# Editing a nanobody against a DUF5104 domain-containing protein

The target was a DUF5104 domain-containing protein from Eubacteriales.

Target sequence: MFSQNSKKDIEDINKQISSFFEFIDGDIQEYSGDCASSSENNNGNKRIELDGMYHISTSKNEYYLNFYMVYKADDVPSDIGLSKIEIATEQTVNRENFMWDTSENGIFVVRE

Starting nanobody, numbered sequentially along the chain: EVQLVESGGGLVQAGGSLRLSCVASGITISNRYMAWYRQPPGNERDWVATIFKGFIPYADSVKGRFTVSRDNAKNTLYLQMNSLEPEDTATYYCWDKKYNIWGQGTLVTVSS

Co-folded model of the target and the binder:
Amino acid sequence: MFSQNSKKDIEDINKQISSFFEFIDGDIQEYSGDCASSSENNNGNKRIELDGMYHISTSKNEYYLNFYMVYKADDVPSDIGLSKIEIATEQTVNRENFMWDTSENGIFVVRE
Amino acid sequence: EVQLVESGGGLVQAGGSLRLSCVASGITISNRYMAWYRQPPGNERDWVATIFKGFIPYADSVKGRFTVSRDNAKNTLYLQMNSLEPEDTATYYCWDKKYNIWGQGTLVTVSS
């Protein structure tokens, strides 16, 4: 479920979801990675965020995936949900000048 | 205020080793999504390695030679660089994903 604060209309999100699935080629065979939550409490109002990074091997390619989500936000309930996914091939992350983009929420396929 | 300060760079002969440090203040580094990048002279920044809980992926060019670790008691991220090559000459930066902050960098020069 996408965060309402991703600031994308439904049509835009649907295009990004389609691009994401078209980008992933083959059947998933293995994955490894981790995720971590962080939390804060502000006068009884809790916020819990989750970051994750995964390496995914399919029958045809290898990928790195980053995501960020909010699963509790008492002060800003509209933030709750999946805020960002970025996916790139292993070849792309090993190119010169590769950097994950932190500036904008949404689903992003990082191409060459 | 969150700050990252790199140190440990210097001049080293090819085949040698260095350990870089990134001391954090204003955050507790345990389990955080952090990374090392490097900027060779006249070039843009390249990804070197990420650490996120127990997941520590490396760029192909450094795999097997570089090791990332952290010391939670000293709030310090390390990059152990072994079997250094002239191509490893660069300014090395640590980076924190959540705040999108960089240290000032520490220069590593590998002579042939």

All structures and binding outcomes here were computed rather than measured.

## Step 1: tyrosine 33 to glutamine, lysine 98 to glycine

By the model, this variant was more likely to bind than the start, which could not be placed reliably on the target. Gln33 in CDR1 lay against target Met53 and hydrogen-bonded through its amide to target Asn66. Gly98 in CDR3 made no lasting contact. Either the new bond or the removal of bulk may have helped, and both edits were kept.

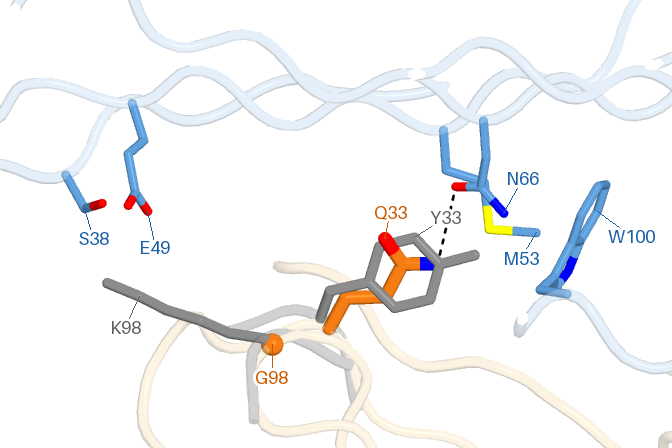
Gln33 and Gly98 with target Met53 and Asn66, with old side chains gray, new ones orange and target residues blue. Dashes in these pictures mark polar contacts in a single prediction; the text follows the consensus of the predictions, so the two can differ.

## Step 2: tyrosine 99 to arginine, asparagine 100 to histidine

These CDR3 edits made binding far more likely in the model. Neither old residue had engaged the target steadily. Arg99 formed a salt bridge with target Glu40, despite the like charge of target Arg47 nearby, while His100 grazed target Thr102. The binder's framework also gained contacts, including a backbone hydrogen bond from Trp47 to target Phe98. Charge pairing plausibly helped anchor the loop, and both edits were carried forward.

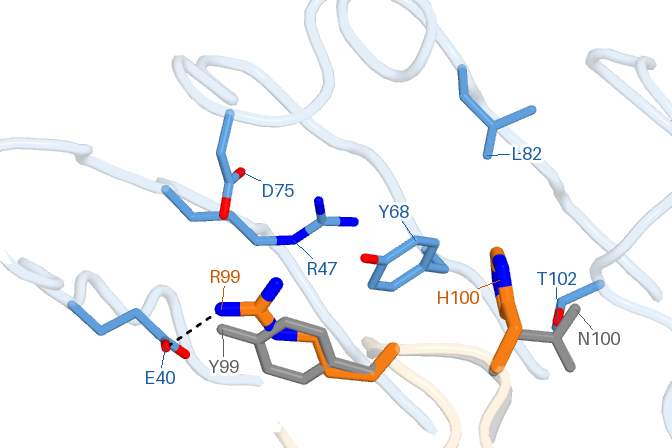
Arg99 and His100 with target Glu40, Arg47 and Thr102, the old binder overlaid on the new pose.

## Step 3: lysine 53 to leucine, glycine 54 to serine, phenylalanine 55 to serine

The model rated this CDR2 variant less likely to bind than the best design so far. Leu53 rested on target Asp34 and Ala36 but gave up lysine's salt bridge to Asp34. Phe55 had covered target Ser32, Gly33 and Met53 through His55, whereas serine only brushed Met53. Position 54 stayed uninvolved. The lost charge pair and aromatic surface probably outweighed any gains.

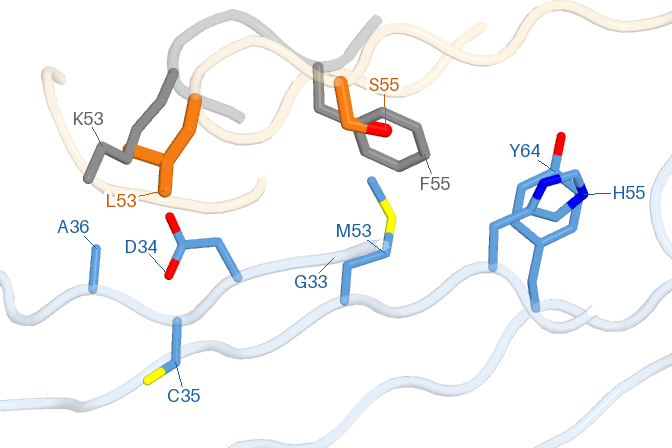
Leu53 and Ser55 with target Asp34, Ala36 and Met53.

## Step 4: isoleucine 27 to lysine, proline 57 to aspartate, alanine 59 to serine

Predicted binding became far less likely, and no reliable pose emerged. Ile27 in CDR1 had made no lasting contact, and Ala59 in CDR2 had only skimmed target Asn94. Pro57, however, had sat against target Met53 and Tyr64. A charged aspartate would suit that nonpolar patch poorly, although its effect was not isolated.

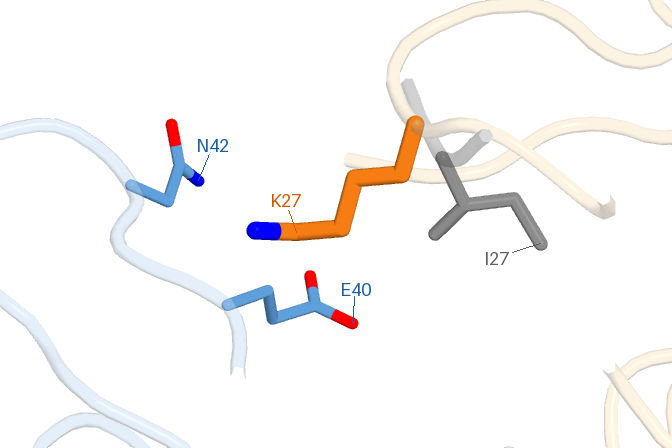
Lys27 with target Glu40 and Asn42, overlaid on the earlier pose.

## Step 5: isoleucine 56 to threonine, proline 57 to leucine

This CDR2 pair was also far less likely to bind, by the model. Leu57 kept proline's contacts with target Met53 and Tyr64, and position 56 remained off the interface, so local contacts did not explain the drop. Elsewhere, binder Gln33 lost a hydrogen bond to target Asp51, and binder Tyr37 lost one to the backbone of target Trp100.

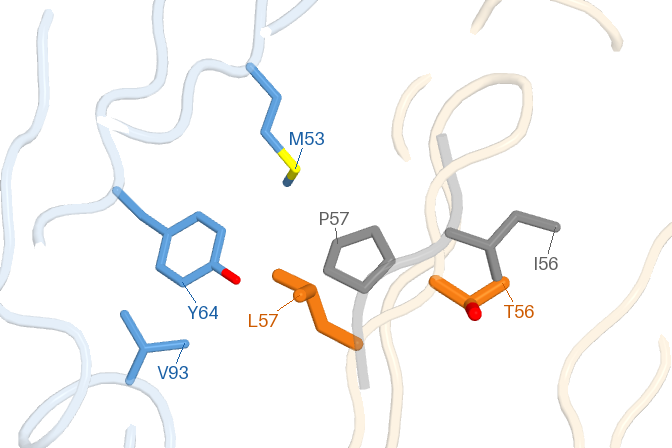
Thr56 and Leu57 with target Met53 and Tyr64.

## Step 6: lysine 53 to leucine, proline 57 to leucine, arginine 99 to lysine

The model judged binding far less likely and could not settle on a placement. The CDR2 edits removed the salt bridge to target Asp34 and the rigid proline. In CDR3, lysine kept the positive charge, but it lacks arginine's broad guanidinium group and may have paired less well with target Glu40.

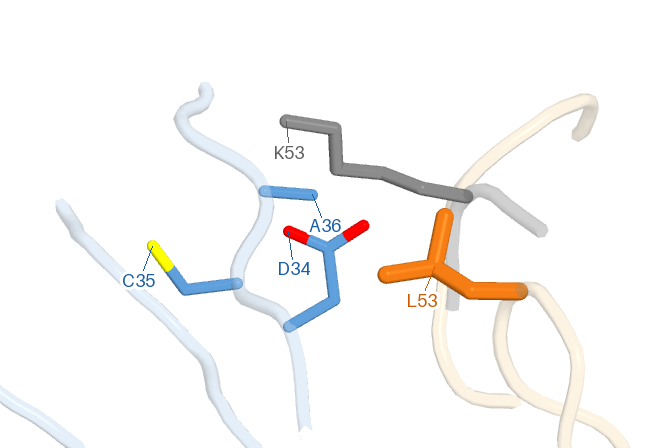
Leu53 with target Asp34, Cys35 and Ala36.

## Step 7: arginine 32 to tyrosine, lysine 53 to tyrosine

With these tyrosines, the modelled likelihood of binding fell steeply and the pose became uncertain. Arg32 in CDR1 had formed a salt bridge with target Glu40, as Lys53 had with target Asp34. Neutral rings could replace neither charge pair, a plausible handicap on this acidic surface.

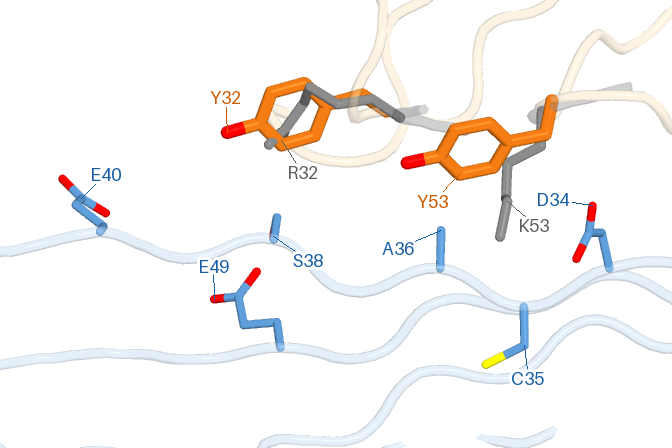
Tyr32 and Tyr53 with target Asp34, Glu40 and Glu49.

## Step 8: isoleucine 56 to threonine, lysine 97 to leucine

Binding was predicted to be less likely. Lys97 in CDR3 had lain against target Tyr68, formed a salt bridge with target Asp51, and hydrogen-bonded to target Asn66 and the Phe67 backbone. Leucine merely grazed target Asp51 and Glu86. Since Thr56 again made no steady contact, losing that polar network seemed the likelier cause.

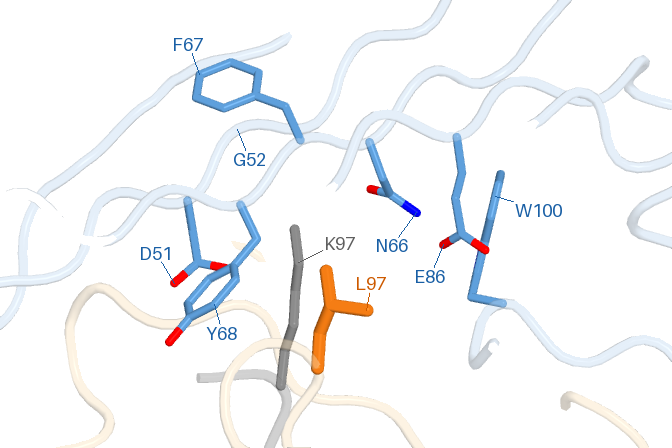
Leu97 with target Asp51, Asn66, Tyr68 and Glu86.

## Step 9: lysine 53 to arginine, phenylalanine 55 to proline, proline 57 to leucine

This variant was much less likely to bind, by the model, and had no dependable pose. Arginine preserved the charge that had faced target Asp34, but the ring covering target Gly33 and Met53 was gone. Moving proline from position 57 to 55 may also have reshaped CDR2.

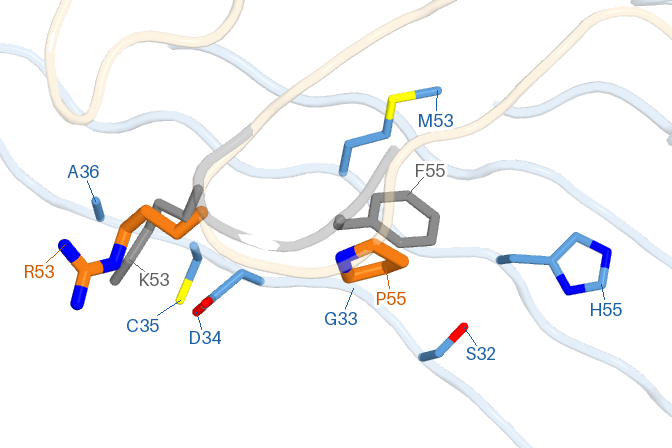
Arg53 and Pro55 with target Gly33, Asp34 and Met53, overlaid on the earlier pose.

## Step 10: lysine 53 to leucine, proline 57 to leucine

The pair was less likely to bind than the best design so far, according to the model. Leu53 traded the salt bridge for packing against target Asp34 and Ala36, while Leu57 touched target Tyr64 but lost Met53. The same edits plus Lys99 had fared much worse in step 6, which supported arginine at position 99.

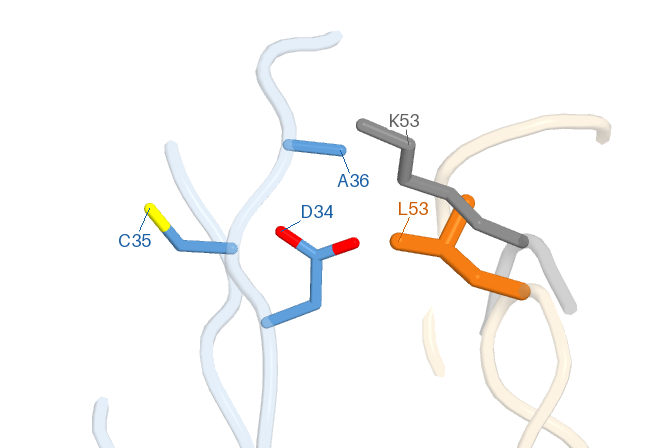
Leu53 with target Asp34, Cys35 and Ala36.

## Step 11: lysine 53 to leucine, lysine 97 to leucine

Again the model found binding less likely. The salt bridges to target Asp34 and Asp51 both disappeared. Leu53 reached target Ala36, but Leu97 only skimmed target Asp51, Asn66 and Tyr68, apparently too little to repay the lost polar bonds.

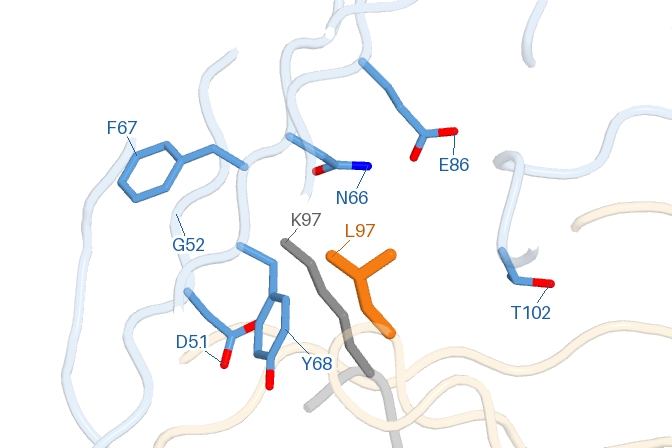
Leu97 with target Asp51, Asn66 and Tyr68.

## Step 12: lysine 53 to leucine, proline 57 to leucine, lysine 97 to leucine

Together, these edits made the binder more likely to bind, by the model. The pose shifted: Leu53 lay against target Asp34 and Ala36, Leu57 against target Met53 and Tyr64, and Leu97 against target Tyr68. Binder Arg32 now formed a salt bridge with target Glu49, and binder Asn31 hydrogen-bonded to the target's Ser37 backbone.

The pairs in steps 10 and 11 had both lost ground, so the benefit depended on the combination. The shift may have let all three leucines seat well enough to offset the lost salt bridges. This became the best design so far.

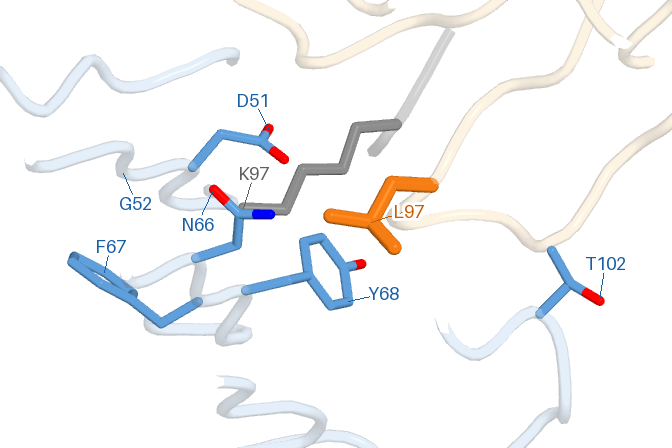
Leu97 with target Asp51, Asn66 and Tyr68.

## Step 13: threonine 28 to proline, arginine 32 to leucine, phenylalanine 55 to tryptophan

Compared with the triple-leucine design, this one was far less likely to bind, and the model could not position it reliably. Thr28 in CDR1 had only brushed target Ser38 and Glu40. Leu32 could not keep the salt bridge to target Glu49, and tryptophan may have been too large where Phe55 met target Gly33.

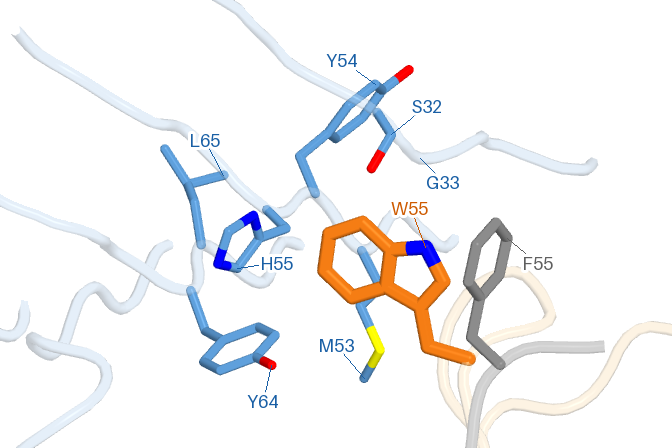
Trp55 with target Gly33 and Met53, overlaid on the earlier pose.

## Step 14: asparagine 31 to isoleucine, phenylalanine 52 to glutamate

The predicted chance of binding dropped sharply, leaving no credible pose. Phe52 in CDR2 had spanned two target strands, from Asp34 to Ala36 and from Asp51 to Met53. Glutamate there would probably be repelled by the aspartates. Isoleucine also lacked the amide with which Asn31 had bonded to the target's Ser37 backbone.

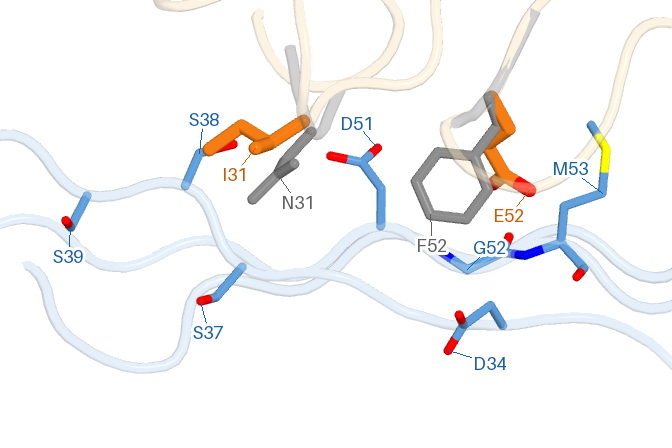
Ile31 and Glu52 with target Asp34, Ser37 and Asp51, overlaid on the earlier pose.

## Step 15: phenylalanine 55 to methionine, glycine 98 to arginine

By the model, binding was far less likely. Gly98 had just grazed target Tyr68, whereas Arg98 recreated the former Lys97 network, including the salt bridge to target Asp51. Position 55 moved from target Gly33 to Met53 and Tyr64. However, the pose shifted, binder Trp47 lost its packing against target Phe98, and binder Asp46 approached the like charge of target Glu96. Attractive local bonds may have cost the wider fit.

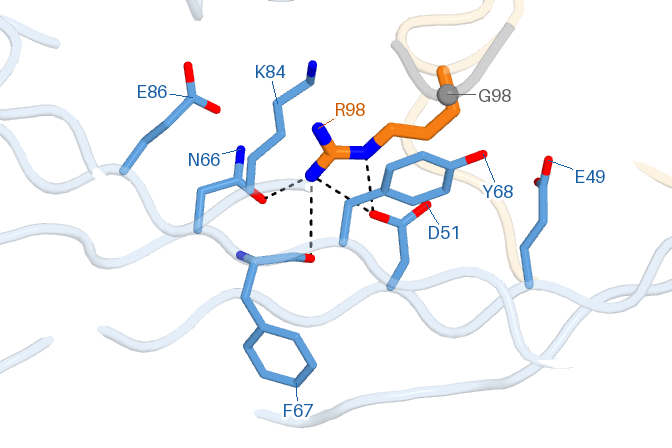
Arg98 with target Asp51, Asn66, Phe67 and Tyr68.

## Step 16: phenylalanine 52 to valine, histidine 100 to asparagine

The model considered this pair much less likely to bind and found no trustworthy placement. Valine was probably too small to cover the target strands as Phe52 had. His100 had by now settled along target Thr102 to Glu104, hydrogen-bonding to the Thr102 backbone, so losing its ring could also have mattered.

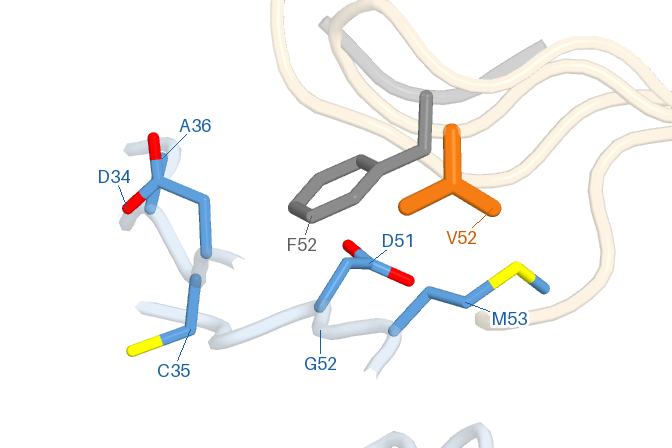
Val52 with target Asp34, Ala36, Asp51 and Met53.

## Step 17: arginine 32 to tyrosine, glycine 98 to proline

Binding became far less likely in the model, with the pose unresolved. Tyrosine removed the charge paired with target Glu49. Proline, replacing a flexible glycine beside target Tyr68, may have forced CDR3 into an unsuitable shape.

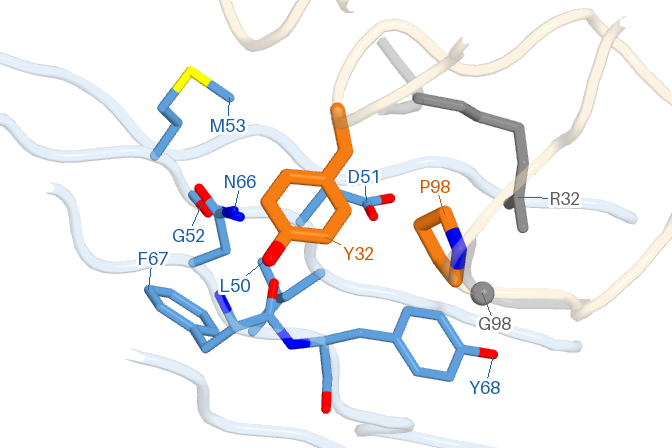
Tyr32 and Pro98 with target Asp51 and Tyr68, overlaid on the earlier pose.

## Step 18: asparagine 31 to methionine, threonine 50 to leucine

These edits left the binder far less likely to bind, by the model, and without a convincing pose. Methionine could not reproduce Asn31's hydrogen bond to target Ser37. Thr50 in CDR2 had lightly touched target Met53 and Trp100, where leucine may have lacked room.

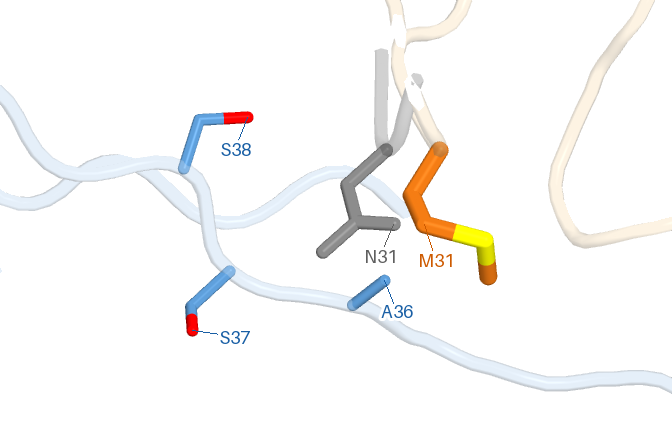
Met31 with target Ala36, Ser37 and Ser38, overlaid on the earlier pose.

## Step 19: leucine 53 to alanine, phenylalanine 55 to arginine, leucine 57 to valine

The prediction was for far less likely binding, with no clear placement. Shorter side chains at 53 and 57 probably weakened packing against target Ala36, Met53 and Tyr64, while arginine replaced the flat ring over target Gly33. Their separate effects were unknown.

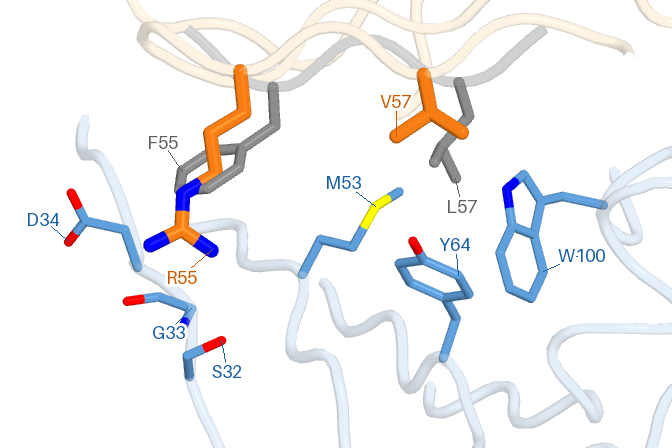
Arg55 and Val57 with target Gly33, Met53 and Tyr64.

## The resulting design

The best design overall came from step 12 and carried the edits of steps 1, 2 and 12. By the model, it was far more likely to bind than the start, with moderate confidence in its interface.

Final sequence: EVQLVESGGGLVQAGGSLRLSCVASGITISNRQMAWYRQPPGNERDWVATIFLGFILYADSVKGRFTVSRDNAKNTLYLQMNSLEPEDTATYYCWDLGRHIWGQGTLVTVSS

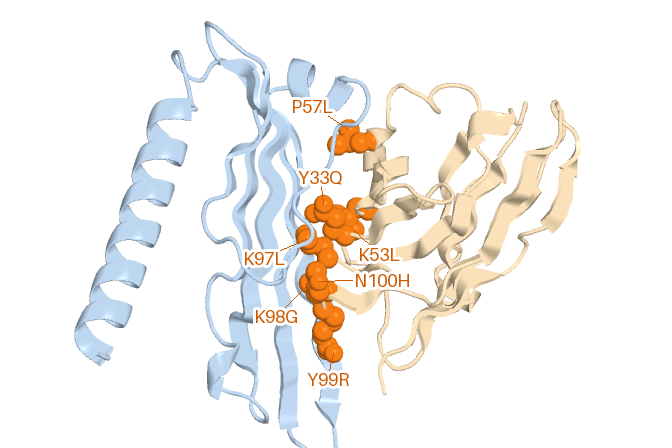
The final complex, with the target pale blue, the binder pale orange and the changed side chains as orange spheres.

## What this target wants from a binder

The predictions favored nonpolar cover from CDR2 across the target's strands: a broad ring at binder Phe52, Phe55 over target Gly33, and leucines at 53 and 57. Those leucines paid off only together with Leu97 against target Tyr68.

They also favored arginines at binder positions 32 and 99, facing target Glu49 and Glu40. Amides suited binder position 31, beside target Ser37, and position 33, beside target Asp51, Met53 and Asn66. Binder His100 and the framework residues Tyr37, Trp47 and Trp102 held the target loop running from Phe98 to Glu104.

The predictions disfavored variants with acidic residues at binder positions 52 or 57, a smaller residue at 52, or replacements for Asn31, Arg32, Phe55 or Gly98. Those edits all came in combinations, so individual blame remained uncertain. An added salt bridge was not enough when the rest of the modelled interface fitted less well.